Substitutions in a nanobody designed against an AlpA family protein

The target is an AlpA family phage regulatory protein from Burkholderiaceae.

Target sequence: MAANTTSAQSIAQAPTTPPQALPLDGYSRWQNLKTFVPLSRESIRLREIAGRFPRRVQLGSQRCIAWPNREIHRWLSDPANYRAEV

Starting nanobody, numbered sequentially along the chain: QWQLVESGGGLVQAGGSLRLSCTASGFTSSTYYIGWYRQTAGNEREWVALIFKSGQIEYADSVKGRFTISRDNAKNTVYLQMNSLKPEDTAVYYCTAIPFTNGEVLLIYWGQGTPVTVSS

Predicted structure:
């Protein structure tokens, strides 16, 4: 994984939380996404229904809901024009 | 290398105004978004106002009509004009940005935070 080479390595920063990362591949649960996605949980639900936010998927167990990271990257690139694939 | 420096916080009476500034340095590329989150006591950080790469601006419902975000690209500075302040706006305000990585990992950066207290 070559993506960890950003210039985010801390230099003289005060004791603050390090940057959080969202990988390109894989899936993220809401607890991880809410830092990156500036929407309420309800707004996300409404946008998903309208095809305007990445669709959640169920991973294995009945309570493992997650979103594909690649689609989150696409959405963040242009939220107003994002369209979920059928 | 990325640094976000906030200023402009302080104590203000309800109904008053403040203008927050965030100067960015080390930004050689665009961002997925840049703007402001806030954290009230006992709660998680929540977004307030953001400018996306497309130029689209989004506000949280609780601040619409009262807060205005703007950007001065020549100064690499983002502003948050906060009007009609209410005690519930009391929080630490963080400048926040996600640098554009062209399909690589997303990293979210935070400033140190600038406290805002709105007294009744």
């Amino acid at each position: 994984m070559a993506a960890n080479t950003t210039s985010a390595q801390s230099i003289a920063q005060a004791p603050t939380t390090p940057p959080q990362a969202l990988p390109l591949d894989g899936y993220s649960r809401w607890q991880n996404l809410k830092t990156f996605v500036p929407l309420s949980r309800e707004s996300i639900r409404l946008r998903e229904i309208a095809g305007r936010f990445p669709r959640r998927v169920q991973l294995g167990s009945q309570r493992c809901i997650a979103w594909p990271n690649r689609e989150i990257h696409r959405w963040l690139s242009d939220p107003a024009n994002y369209r979920a694939e059928v | 290398q990325w640094q976000l420096v906030e200023s402009g916080g302080g104590l203000v009476q309800a109904g008053g105004s403040l203008r927050l500034s965030c100067t960015a340095s080390g930004f050689t590329s665009s961002t997925y978004y840049i703007g402001w989150y806030r954290q009230t006591a006992g709660n998680e950080r929540e977004w307030v106002a953001l400018i996306f790469k497309s130029g689209q601006i989004e506000y949280a419902d609780s601040v619409k009509g009262r807060f205005t975000i703007s950007r001065d690209n020549a100064k690499n500075t983002v502003y948050l004009q906060m009007n009609s302040l209410k005690p519930e706006d009391t929080a630490v305000y963080y400048c926040t940005a996600i640098p554009f990585t062209n399909g690589e990992v997303l990293l979210i950066y935070w400033g140190q935070g600038t406290p805002v207290t709105v007294s009744s």

All structures and binding effects described here, however plausible, are computed predictions rather than measurements.

The first mutant is Y32→H + L107→V, and its predicted binding outlook is negative against the starting design, which serves as the reference until a mutant improves on it. Binder H32 lies against target L76 and S77, as the tyrosine does. The shorter V107 only grazes target Q20 and A21, where leucine packs against A21, and binder V105 loses target L22. The pair does not reveal which substitution is responsible.

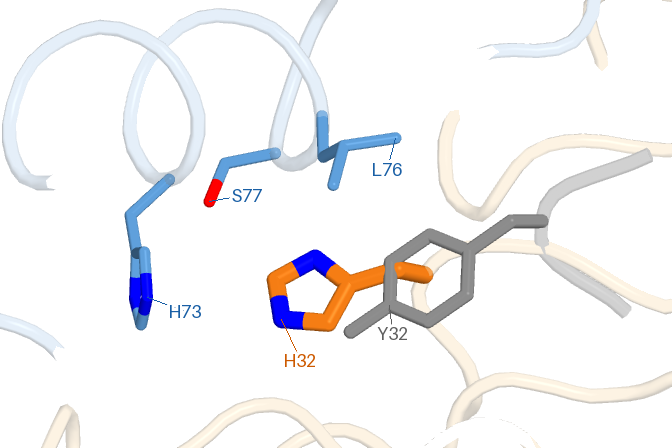
Y32→H near target H73, L76 and S77, with the old side chain gray, the new one orange and target residues blue. Here and below, any dashes link polar atoms that lie close in one sampled model; the text counts only contacts that most of the models share.

Under Q56→M, predicted binding is essentially unaffected. In the binder's CDR2 loop, glutamine forms a hydrogen bond to the backbone of target A80, whereas methionine rests on target P79. A nonpolar contact may roughly compensate for the polar one. The reference keeps Q56.

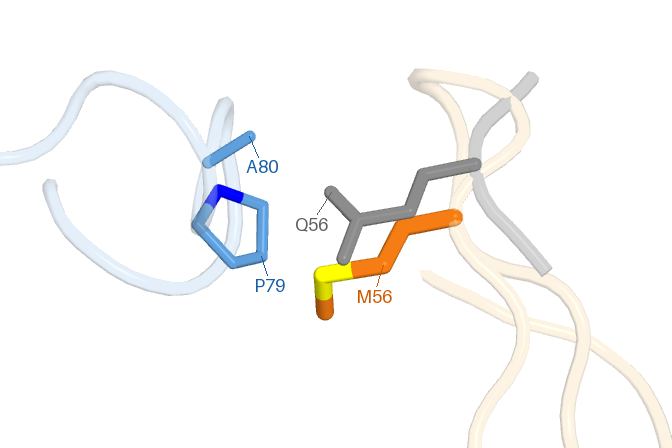
Q56→M beside target P79 and A80.

Relative to the reference, S54→D is predicted to bind worse. This CDR2 serine only brushes target D78, but aspartate places a second negative charge close to it. Repulsion is the likely cause, showing how a position that contributes little can still impose a penalty.

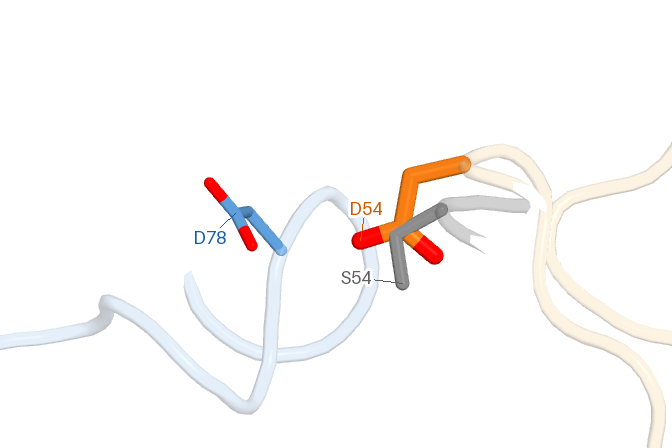
S54→D beside target D78.

For Y33→V, the computed binding outlook is strongly negative. Y33, in CDR1, hydrogen-bonds to the backbone of target F36 and packs against target F36, P38 and L76. The mutant cannot be placed reliably on the target, plausibly because valine has neither the reach nor the polar group for these interactions.

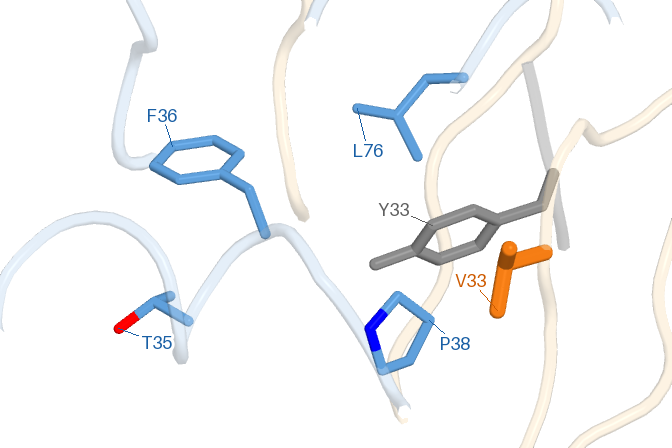
Y33→V with target T35, F36, P38 and L76.

Under F52→L, modelled binding is worse. The CDR2 phenylalanine spans target P38 and P79, while leucine reaches only P79. Aromatic faces pack well against proline rings, which may explain the preference. A new hydrogen bond from binder W110 to target Q20 does not appear to make up the difference.

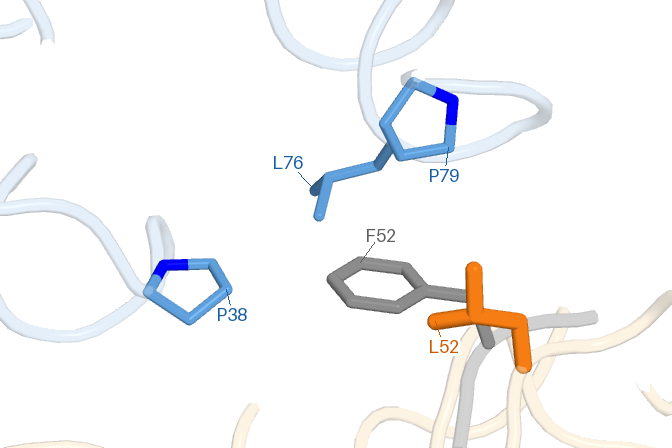
F52→L with target P38, L76 and P79.

Compared with the reference, Y33→R is expected to bind far worse. No dependable complex emerges to compare with the tyrosine's contacts at target F36, P38 and L76. Arginine is long and donates hydrogen bonds, but its charged, flexible side chain probably suits this nonpolar patch poorly.

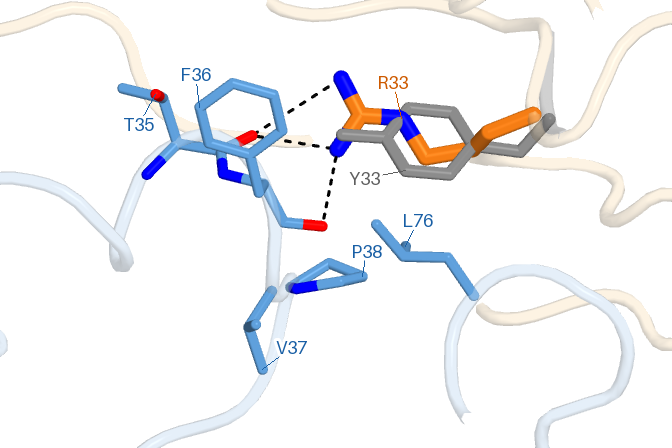
Y33→R with target F36, V37, P38 and L76.

The predicted binding outlook for L107→H is neutral. In CDR3, the leucine's packing against target A21 gives way to glancing contact with target Q20 and A21, and binder V105 loses target L22. These contacts therefore seem dispensable. The first mutant shows the same losses, so suspicion there shifts toward H32, although valine at 107 is not cleared.

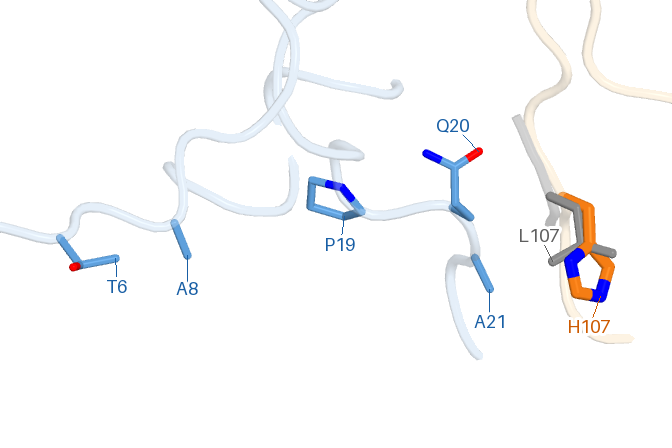
L107→H with target P19, Q20 and A21.

Under Y32→T, computed binding is about the same. Threonine keeps the contact with target L76 and gives up the one with target S77, suggesting that this CDR1 position does not require a large ring. The starting design remains the reference.

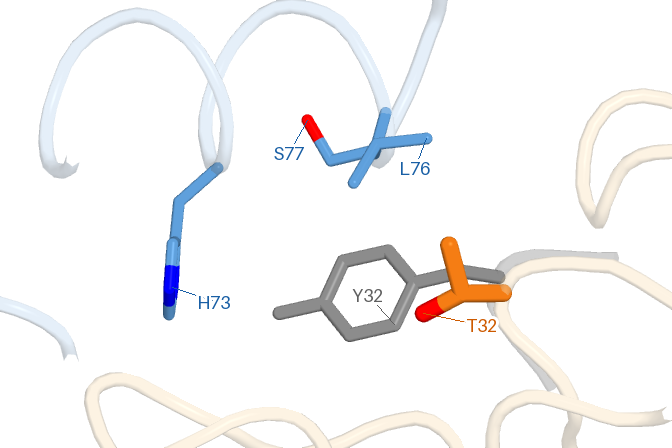
Y32→T with target H73, L76 and S77.

Relative to the reference, F52→I + Y109→T is predicted to bind far worse. Before the change, binder F52 covers target P38 and P79, and binder Y109, in CDR3, has no stable partner on the target. Afterward, the binding arrangement is too uncertain to interpret. Removing the ring at 52 is a plausible cause, given F52→L, but an effect of T109 on the loop cannot be excluded.

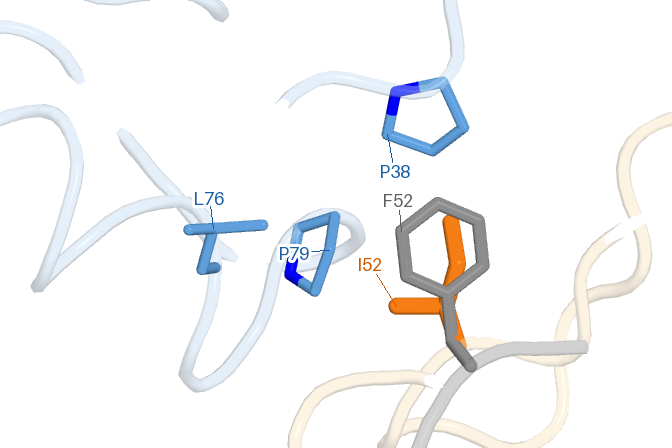
F52→I with target P38, L76 and P79.

For I98→L, the modelled binding outlook is negative. At the base of CDR3, leucine retains the isoleucine's contact with target F36 and adds target L76, while binder V105 loses target P23. Moving the side-chain branch may shift the loop, so an added local contact need not improve the whole interface.

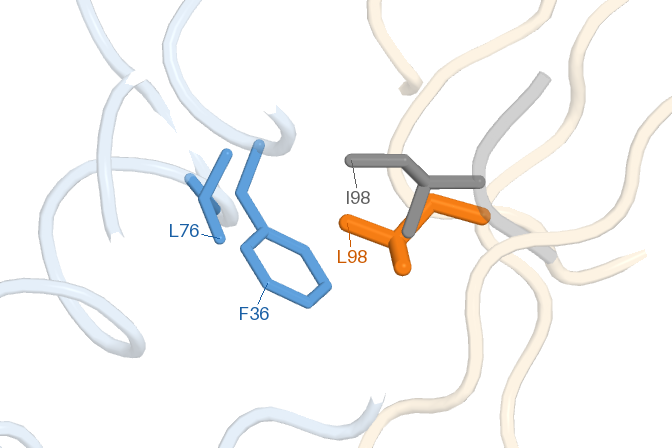
I98→L with target F36 and L76.

Under Y33→A, predicted binding is far worse, and the nanobody again finds no convincing placement. A methyl group can neither hydrogen-bond to target F36 nor fill the tyrosine's space beside target P38 and L76. Together with valine and arginine, alanine points to a need for a polar aromatic side chain here.

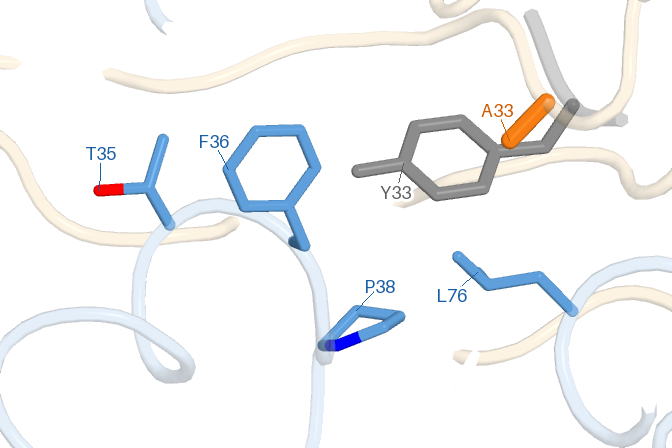
Y33→A with target T35, F36, P38 and L76.

Against the reference, L50→N is expected to bind better. Both side chains at this CDR2 position touch target P38, and the gains appear nearby: binder W47 now packs against target S40, and binder E58 against target L39. The smaller, polar asparagine may let its neighbours settle closer to this target loop. This mutant becomes the reference, carrying N50 forward.

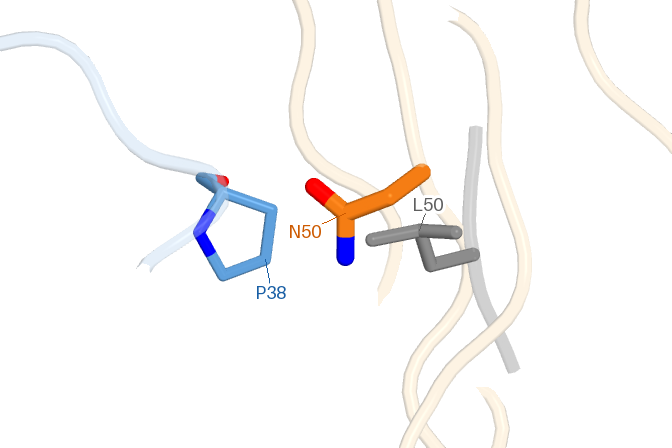
L50→N beside target P38.

The computed binding outlook for E58→K + I108→L is neutral. Binder position 58 still touches target L39, but its salt bridge to target R47 becomes a meeting of two positive charges. In CDR3, L108 preserves the isoleucine's backbone hydrogen bond to target Q20 and its packing against target Q20, T35 and F36. Either the salt bridge matters little or the substitutions offset each other, and the reference is unchanged.

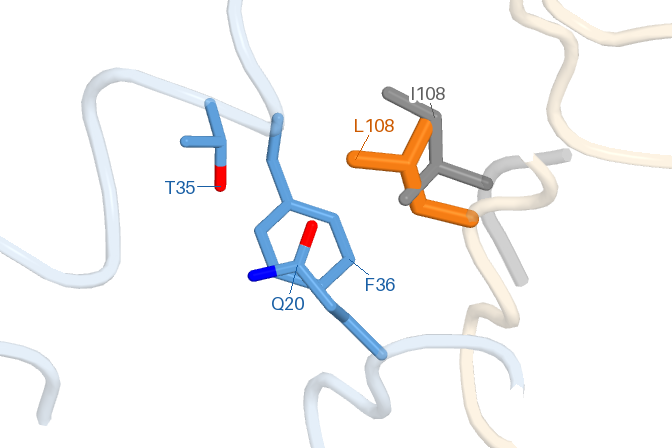
I108→L with target Q20, T35 and F36.

Under F52→D + L106→I, modelled binding is far worse. In the current reference, binder F52 contacts target P38, W75 and P79, whereas aspartate makes no lasting contact. In CDR3, I106 keeps the backbone hydrogen bond to target L22 and the contact with target H73, but trades side-chain packing against target L22 for L76. A charge facing a nonpolar patch is probably costly, though the two effects are not separated.

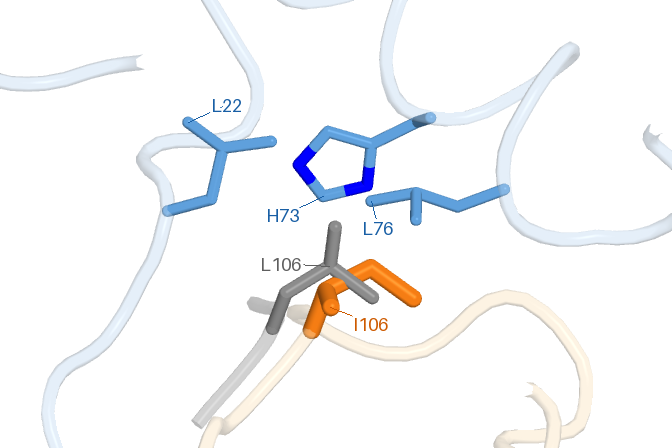
L106→I with target L22, H73 and L76.

Relative to the reference, Y33→H + L107→I is predicted to bind worse. Histidine retains the hydrogen bond to the backbone of target F36 and the contact with target P38, but no longer packs against target F36 or L76. Binder I107 merely skims target P19, Q20 and A21. Elsewhere, binder Y37 gains packing against target T35, and binder W110 against target T17. Since position 107 tolerates histidine, the smaller ring at 33 is the likelier cause.

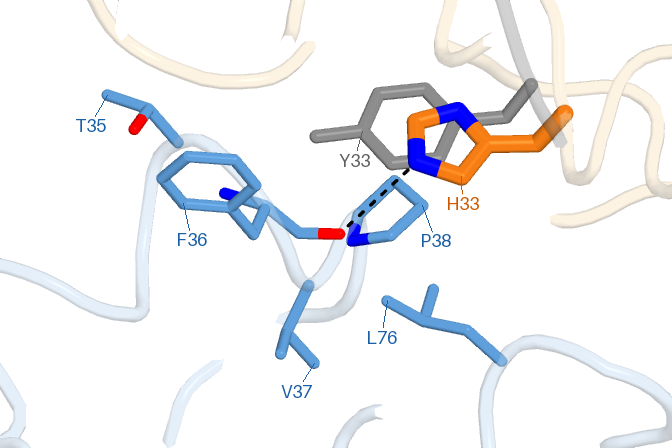
Y33→H with target F36, P38 and L76.

For G103→R + I108→L, the predicted binding outlook is positive. Binder G103, in CDR3, lies just within reach of target L24, arginine has no persistent target contact, and L108 repeats the isoleucine's interactions. Binder E104, however, gains both packing and a backbone-to-backbone hydrogen bond with target L24, while binder Y33 and V105 lose packing against target F36 and L22, respectively. Replacing a flexible glycine may steady the loop, but neither substitution is tested alone. Both join N50 in the new reference.

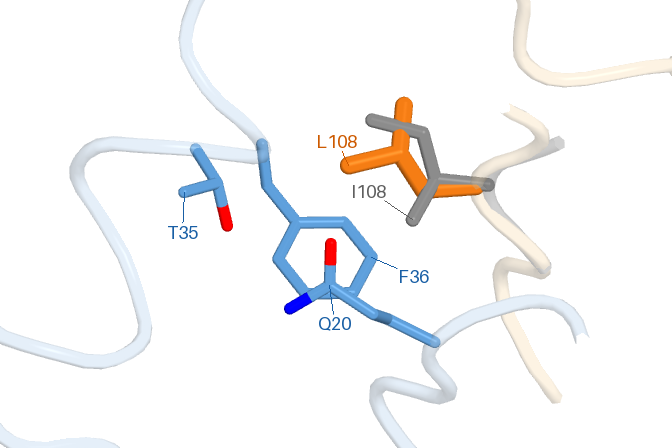
I108→L beside target Q20, T35 and F36.

Under Y32→L + N50→L, computed binding is far worse. Binder L32 scarcely reaches target L76 and S77, against which tyrosine packs, while L50 still touches target P38. Binder W47 loses target S40, binder Y37 loses its hydrogen bond to the backbone of target V37, and binder L108 stops packing against target Q20, although binder V105 regains target L22. Undoing L50→N probably explains part of the decline, and looser contact at 32 may add to it.

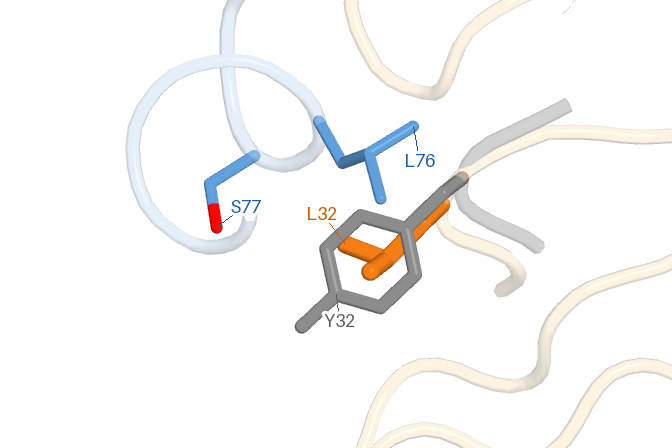
Y32→L with target L76 and S77.

The best design overall carries L50→N + G103→R + I108→L. It is predicted to bind far better than the starting nanobody, with moderate confidence in the modelled interface.

Final sequence: QWQLVESGGGLVQAGGSLRLSCTASGFTSSTYYIGWYRQTAGNEREWVANIFKSGQIEYADSVKGRFTISRDNAKNTVYLQMNSLKPEDTAVYYCTAIPFTNREVLLLYWGQGTPVTVSS

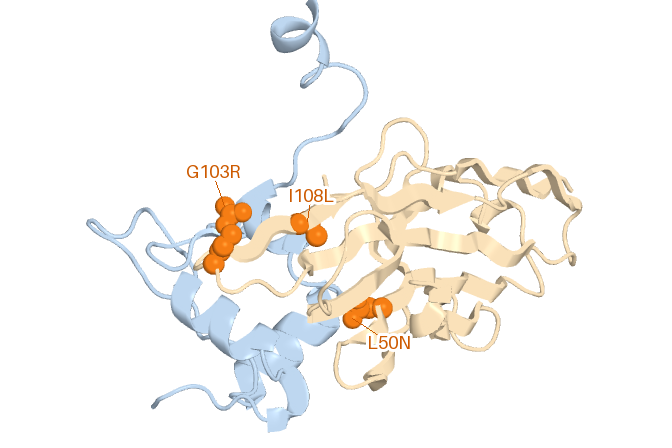
The final complex, with the target pale blue, the binder pale orange and side chains that differ from the start as orange spheres.

The predictions favor a binder that covers the nonpolar surface around target P38, L76 and P79 with aromatic rings: tyrosine at 33, which also hydrogen-bonds to the backbone of target F36, and phenylalanine at 52. Beside them, asparagine is preferred to leucine at 50. Binder framework residues Y37, E44, W47 and W110 also engage the target stretch from K34 to S40, though no substitution tests them.

In CDR3, the favored design pairs the backbone of binder positions 104, 106 and 108 with target L24, L22 and Q20. It keeps isoleucine at 98 and leucine at 106, with R103 and L108 supported only as a pair. Binder positions 32, 56 and 107 each tolerate at least one alternative. The predictions argue against shrinking or charging the side chains at 33 and 52, placing a negative charge at 54 beside target D78, and assuming that leucine and isoleucine are interchangeable.